The target is a sulfur carrier protein from Simiduia. The site in question spans strand residues and their neighboring loops, including the stretch near the C-terminus, along with part of a helix. An 84-residue minibinder meets it with strands and loops of its own.

Target sequence: MLSLQINNQPVQAPAQSPLAEVLAQWPALPSQYAVAVNGQFVPRHQYSNFHLHDGDQIDVVVPVSGG

Starting binder: DEIIELLLDSGFTLAEVQSSKFFITAFREIKGKDGKKYFYSLMYNRKKGILDVEKLDENDEDVEVKTIYGEDEVKEFLEKLKNQ

Folding the sequences together gives this model.
Amino acid sequence: MLSLQINNQPVQAPAQSPLAEVLAQWPALPSQYAVAVNGQFVPRHQYSNFHLHDGDQIDVVVPVSGG
Amino acid sequence: DEIIELLLDSGFTLAEVQSSKFFITAFREIKGKDGKKYFYSLMYNRKKGILDVEKLDENDEDVEVKTIYGEDEVKEFLEKLKNQ
């Protein structure tokens, strides 16, 4: 199991988990958002091949909608 | 913050731009010449001075991905968006 953080919230995932699998657990993602892993932007086409490691910090940025 | 000012000058609204300690991000929906919707996502890493730009189609698939290194190159890119 990997110990990860998404937006400073602890998340656990199976070893070798790609970013795509971890983001599938993140609720209510809109159509527009940006993701960085350890400060590095990850484009959508890389999600299924971006393999996470223990202690990775994931930042998910969603637009401020409907102010 | 000069990056935020350039984004606003390029036509982004304050609601489309978000700023944190680590990132400046911007999101925009555009309508292409083909009548289809595209989604821009821009992420500027404040520490590294790197701007990542992602253009998605309606299927959330990458149409264009670009990384711009260096503050001067980032400013040039953003000024170019203003003229779009």

Nothing here is measured: every structure and every effect on binding is a prediction. Each trial makes swaps in the binder and is compared with the reference, the best design up to that point.

Q: What does Ala15Arg + Met43Phe do to the starting design?

A: Predicted affinity rises. In the binder's first strand, Ala15 only grazes target Val64, whereas arginine's long side chain lies along target Val61 and Pro63. In the third strand, Phe43 keeps methionine's contacts with target Ala36 and Phe41, giving up Ala34. Binder Ser19 also gains a hydrogen bond to target Asp59, while binder Gln18 loses one to the target's Val62 backbone. Either swap could be responsible, and both enter the reference.

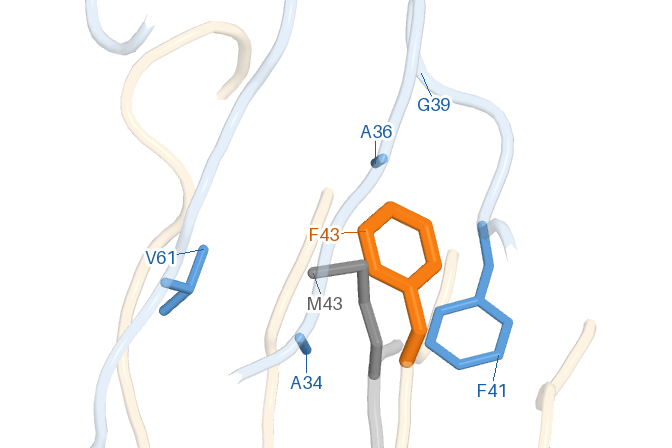
Met43Phe near target Ala34, Ala36 and Phe41, with the old side chain gray, the new one orange and target residues blue. In every panel, a dashed line is a polar contact in that particular model; the text counts only contacts that most of the models share.

Q: How about Phe23Leu + Phe27Ala, both in the second strand?

A: This design is predicted to bind much more weakly. Leu23 still touches target Gly39. But where the Phe27 ring covers target Tyr33, Ala34, Val61, Val62 and Pro63, alanine reaches only Pro63. Uncovering this largely nonpolar patch is the likely cost.

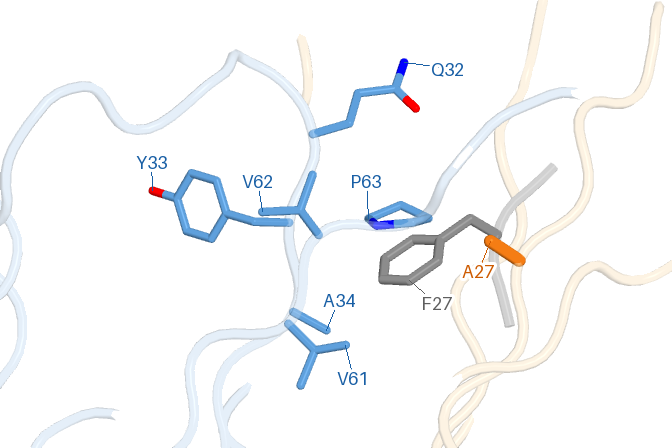
Phe27Ala with target Tyr33, Ala34, Val61, Val62 and Pro63.

Q: What happens with Val17Trp + Phe27Trp?

A: The pair underperforms badly in silico. Loop residue Val17 touches target Asp59; tryptophan hydrogen-bonds to it and also reaches target Ala36 and Val61. Trp27 keeps most of phenylalanine's partners but loses target Ala34. The bulky rings may fit poorly, though the contacts hardly explain so large a drop.

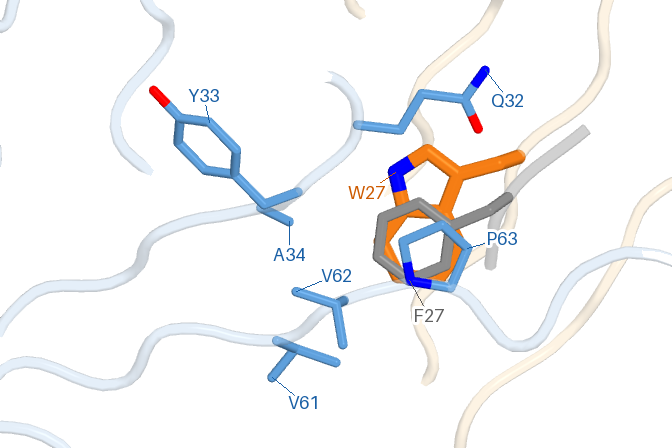
Phe27Trp beside target Tyr33, Ala34, Val61 and Pro63.

Q: And Arg15Lys + Phe39Ile?

A: These swaps are expected to reduce affinity. Lysine keeps the positive charge but leaves target Val61 and Pro63, merely brushing Val64 and Gly67. In the third strand, Ile39 retains phenylalanine's contact with target Gln32 and adds Ser31. Binder Ser19 loses its hydrogen bond to target Asp59. Charge alone apparently cannot do arginine's job, although Ile39 may share the blame.

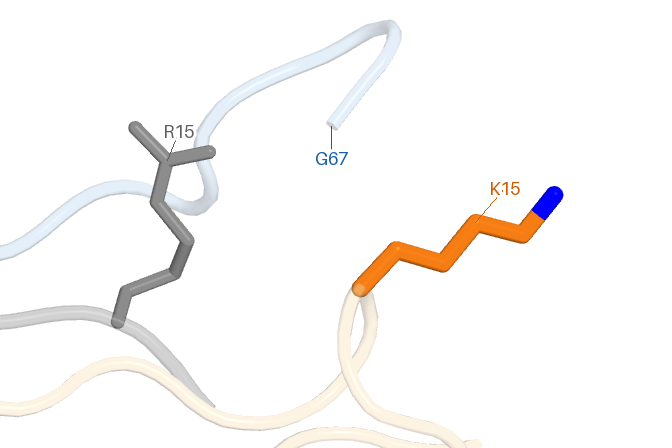
Arg15Lys near target Gly67, with the old binder laid onto the new pose.

Q: In the fourth strand, what follows from Asp52Met + Glu54Thr?

A: Predicted affinity falls sharply. In the reference, both acidic residues rest against target Phe41, and Glu54 also touches target Pro43 and hydrogen-bonds to the Arg44 backbone. The variant cannot be placed reliably on the target, so its contacts are unknown. Threonine is plausibly too short to make that bond.

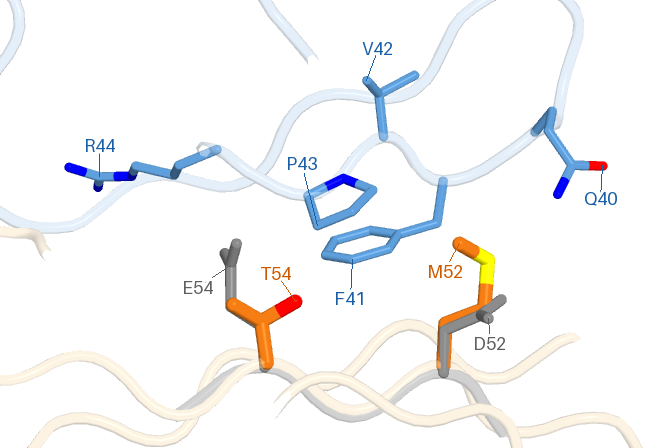
Asp52Met + Glu54Thr near target Phe41, Pro43 and Arg44, with the variant laid onto the earlier design's pose.

Q: How does Arg15Met + Glu54Met fare?

A: It is computed to be unfavorable. Met15 keeps arginine's contacts with target Val61 and Pro63 and adds Val64. Met54 lies against target Phe41, Pro43 and Arg44, but glutamate's backbone hydrogen bond is gone. Extra nonpolar contact seems a poor trade for the polar ends of these side chains.

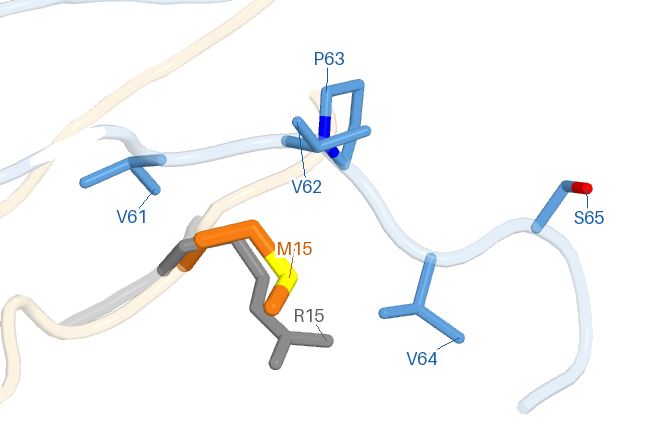
Arg15Met alongside target Val61, Pro63 and Val64.

Q: What of Thr25Ala + Asp60Tyr?

A: The variant is predicted to bind more tightly. In the second strand, Ala25 touches target Val61 just as threonine does. Loop residue Asp60 hardly reaches target Ser31 and Arg44, while tyrosine settles against Ser31 and Gln32 and hydrogen-bonds through its backbone to Arg44. Binder Gln18 and Ser41 gain hydrogen bonds to target Asn8 and Gln32, respectively. The ring may fill space that aspartate leaves empty, but the gain belongs to the pair, and both join the reference.

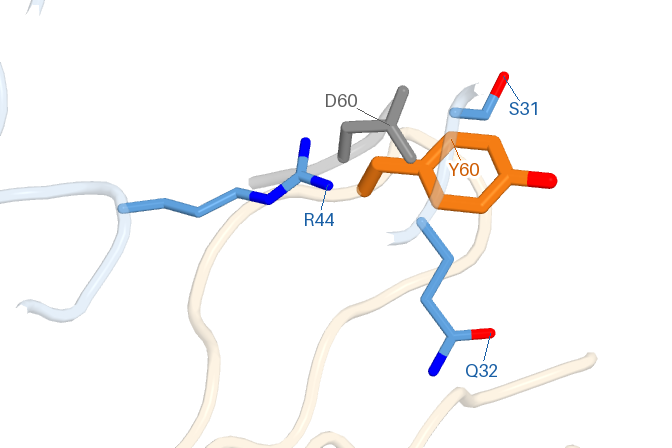
Asp60Tyr with target Ser31, Gln32 and Arg44.

Q: Neither binder Ser20 nor Leu42 steadily contacts the target, so what does Ser20Gln + Leu42Gly do?

A: It is expected to reduce affinity greatly. Gln20, in a loop, skims target Gly39 and Asp59, and Gly42 skims target Ala34 and Phe41. Binder Gln18 lets go of target Asn7 and Asn8. Glycine generally destabilizes strands, so it may loosen the third strand, which carries binder Phe43.

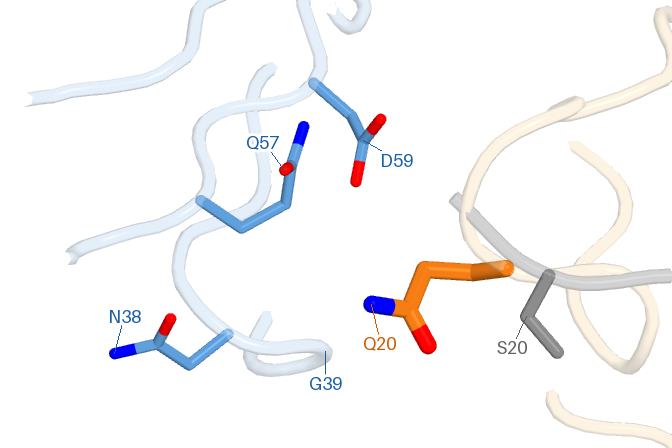
Ser20Gln near target Gly39 and Asp59.

Q: And if the pairing is Ser20Gln + Glu29Asn?

A: This design underperforms in silico. Gln20 finds no lasting partner, and Asn29, replacing a second-strand glutamate that has none either, only brushes target Gln32. The hydrogen bonds from binder Gln18 to target Asn8 and from binder Ser41 to target Gln32 disappear. Both Gln20 variants lose the Asn8 bond, suggesting a disturbed loop.

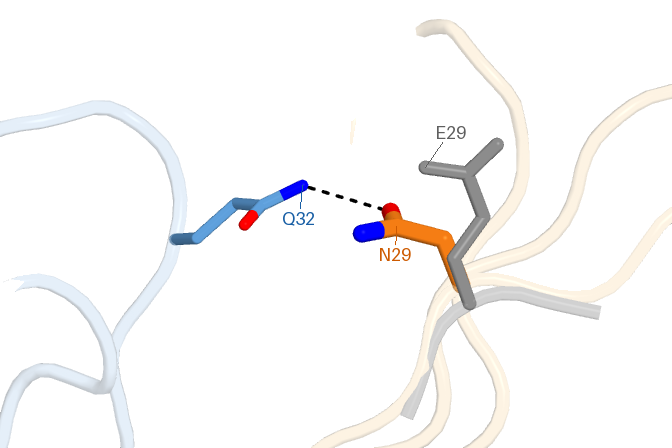
Glu29Asn next to target Gln32.

Q: What comes of Arg15Phe + Val65Thr?

A: Predicted affinity falls a long way. In the present reference, Arg15 also touches target Ser65 and hydrogen-bonds to the Pro63 backbone; phenylalanine keeps only the contacts with Val61 and Pro63. Binder Phe27 loses target Val61, Val62 and Pro63, perhaps displaced by the new ring. In the fifth strand, Thr65 retains valine's partners, target Pro43 and His45.

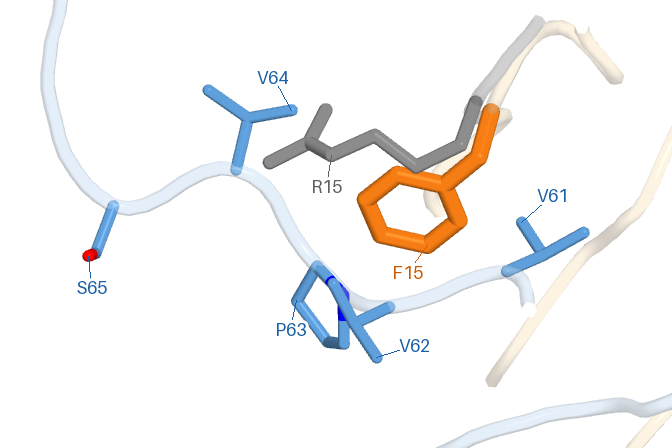
Arg15Phe with target Val61, Pro63 and Ser65.

Q: Where does Gln18Phe + Phe43Leu lead?

A: The pair is computed to be strongly unfavorable. Phe18 abandons target Asn7 and Asn8 for Val64, and binder Arg15 loses its hold on target Val61 and Pro63. Leu43 keeps target Phe41 but exchanges Ala36 for Ala34. The new ring at 18 may pull its loop out of place, though leucine could also contribute.

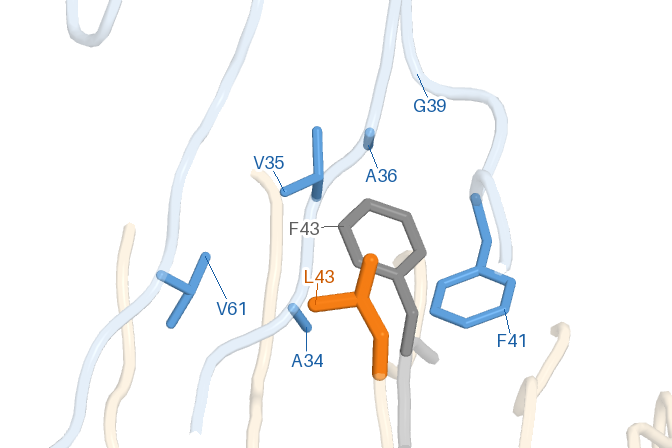
Phe43Leu among target Ala34, Ala36 and Phe41.

Q: What is the effect of Phe23Ile + Phe27Lys?

A: The design is predicted to bind more weakly. Ile23 loses target Gly39, and Lys27 only skirts target Gln32 and Pro63. The binder shifts, bringing its Thr13 onto target Val61, Val62 and Pro63. A flexible, charged side chain probably suits this nonpolar patch less well than a ring.

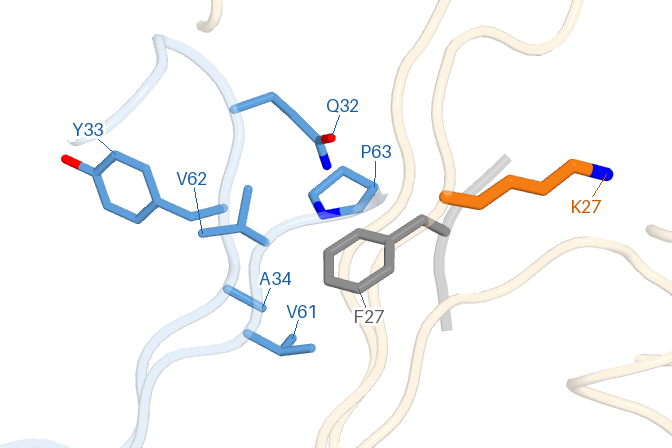
Phe27Lys with target Gln32, Tyr33, Val61 and Pro63.

Q: How does Phe39Gln + Glu54Ser compare?

A: Predicted affinity falls. Gln39 keeps the contact with target Gln32 and adds a hydrogen bond, although binder Ser41 loses its own bond there. Ser54 still touches target Phe41 but reaches neither Pro43 nor the Arg44 backbone. As with Met54, the missing backbone bond is a plausible cost.

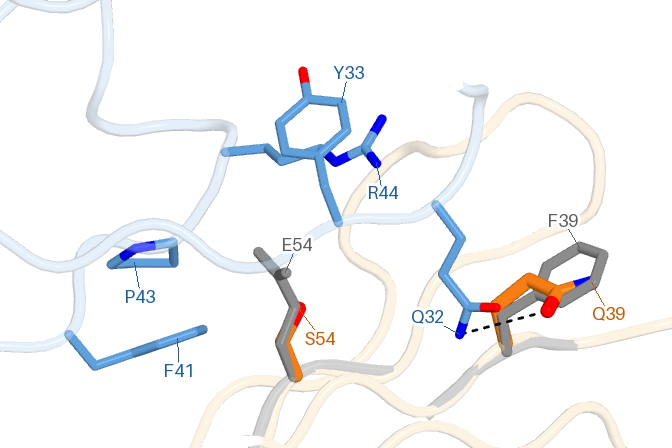
Phe39Gln + Glu54Ser with target Gln32, Phe41, Pro43 and Arg44.

Q: What about Lys31Thr + Tyr60Asp?

A: It underperforms the reference in silico. Binder position 31, in the second strand, has no lasting target contact either way. Returning to Asp60 gives up tyrosine's packing against target Ser31 and Gln32 and its backbone bond to Arg44. This supports a role for Tyr60, though Thr31 could act indirectly.

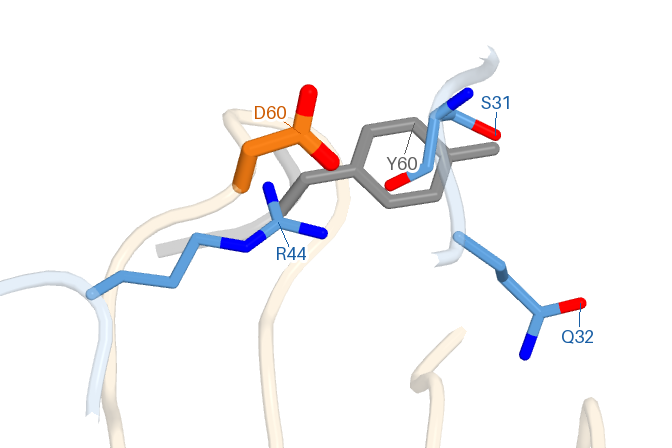
Tyr60Asp near target Ser31, Gln32 and Arg44.

Q: What does Glu29Asn + Ser41Ala bring?

A: These swaps are expected to enhance affinity. In the third strand, Ala41 gives up serine's hydrogen bond to target Gln32 and lightly touches target Tyr33, Ala34 and Phe41. Binder Asn29 and Tyr60 now hydrogen-bond to Gln32 instead, though Tyr60 loses its bond to target Arg44. Asn29 makes no such bond when paired with Gln20, so removing the serine hydroxyl may free Gln32 for new partners. Both swaps pass into the reference.

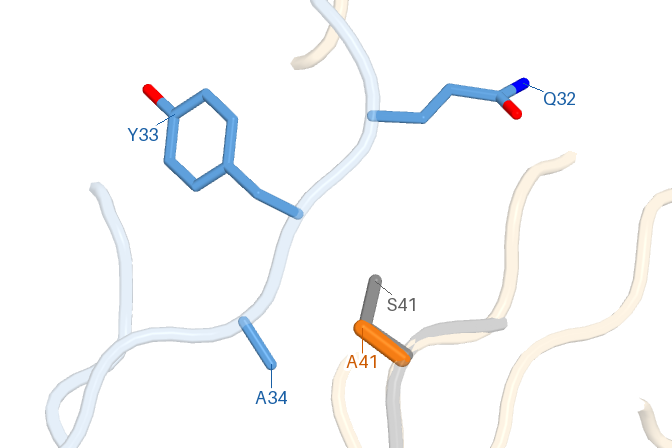
Ser41Ala beside target Gln32, Tyr33 and Ala34.

Q: And what happens with Arg15Ile + Phe39Gln?

A: The variant is predicted to bind far more weakly. Ile15 touches target Val61 and Pro63, but its side chain cannot supply arginine's hydrogen bond to the Pro63 backbone. Gln39 makes only slight contact with target Ser31 and Gln32, and binder Tyr60 loses Gln32. Weakening both regions together may explain the size of the drop.

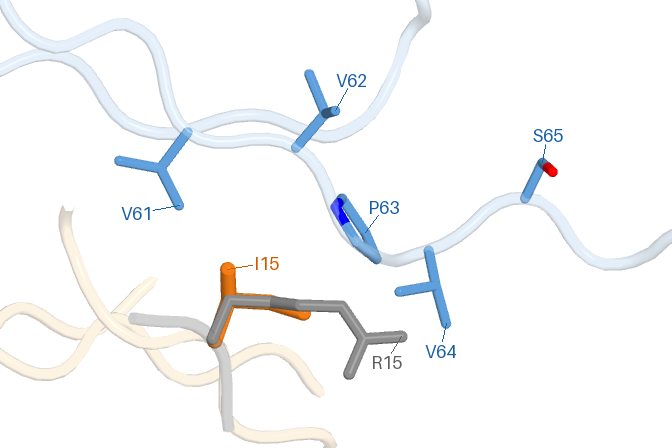
Arg15Ile with target Val61 and Pro63.

The best design overall carries Ala15Arg + Thr25Ala + Glu29Asn + Ser41Ala + Met43Phe + Asp60Tyr. It far outperforms the start in silico, and its interface is predicted with confidence.

Final binder: DEIIELLLDSGFTLREVQSSKFFIAAFRNIKGKDGKKYFYALFYNRKKGILDVEKLDENYEDVEVKTIYGEDEVKEFLEKLKNQ

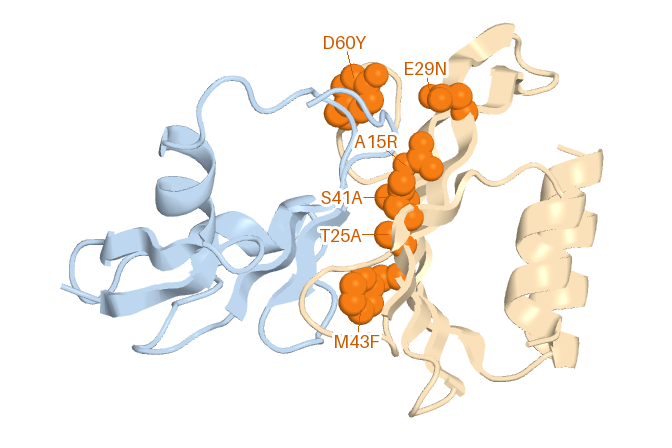
The whole final complex, with the target pale blue, the binder pale orange and side chains that differ from the start as orange spheres.

So what does this target want? Because the swaps come in pairs, preferences at single positions are inferences. The predictions favor phenylalanine at binder position 27, covering target Tyr33, Ala34 and Val61 through Pro63. Beside it, they favor arginine at 15, combining nonpolar contact with a hydrogen bond to the target's Pro63 backbone, while a small alanine suffices at 25. Binder Phe43 suits target Ala36 and Phe41, and binder Glu54 has the length and acceptor group to reach the target's Arg44 backbone, next to the hydrogen bonds from binder Asp62 to target Arg44 and His45.

Around target Gln32, the favored binder arrangement is aromatic Phe39 and Tyr60, polar Asn29 and small Ala41. The binder loop holding Val17, Gln18, Ser19 and Ser20, which meets target Asn7, Asn8 and Asp59, is best left as it is. The predictions argue against shrinking, enlarging or charging the side chain at binder position 27, replacing Arg15 or Glu54, adding bulky rings to that loop, and putting glycine at 42.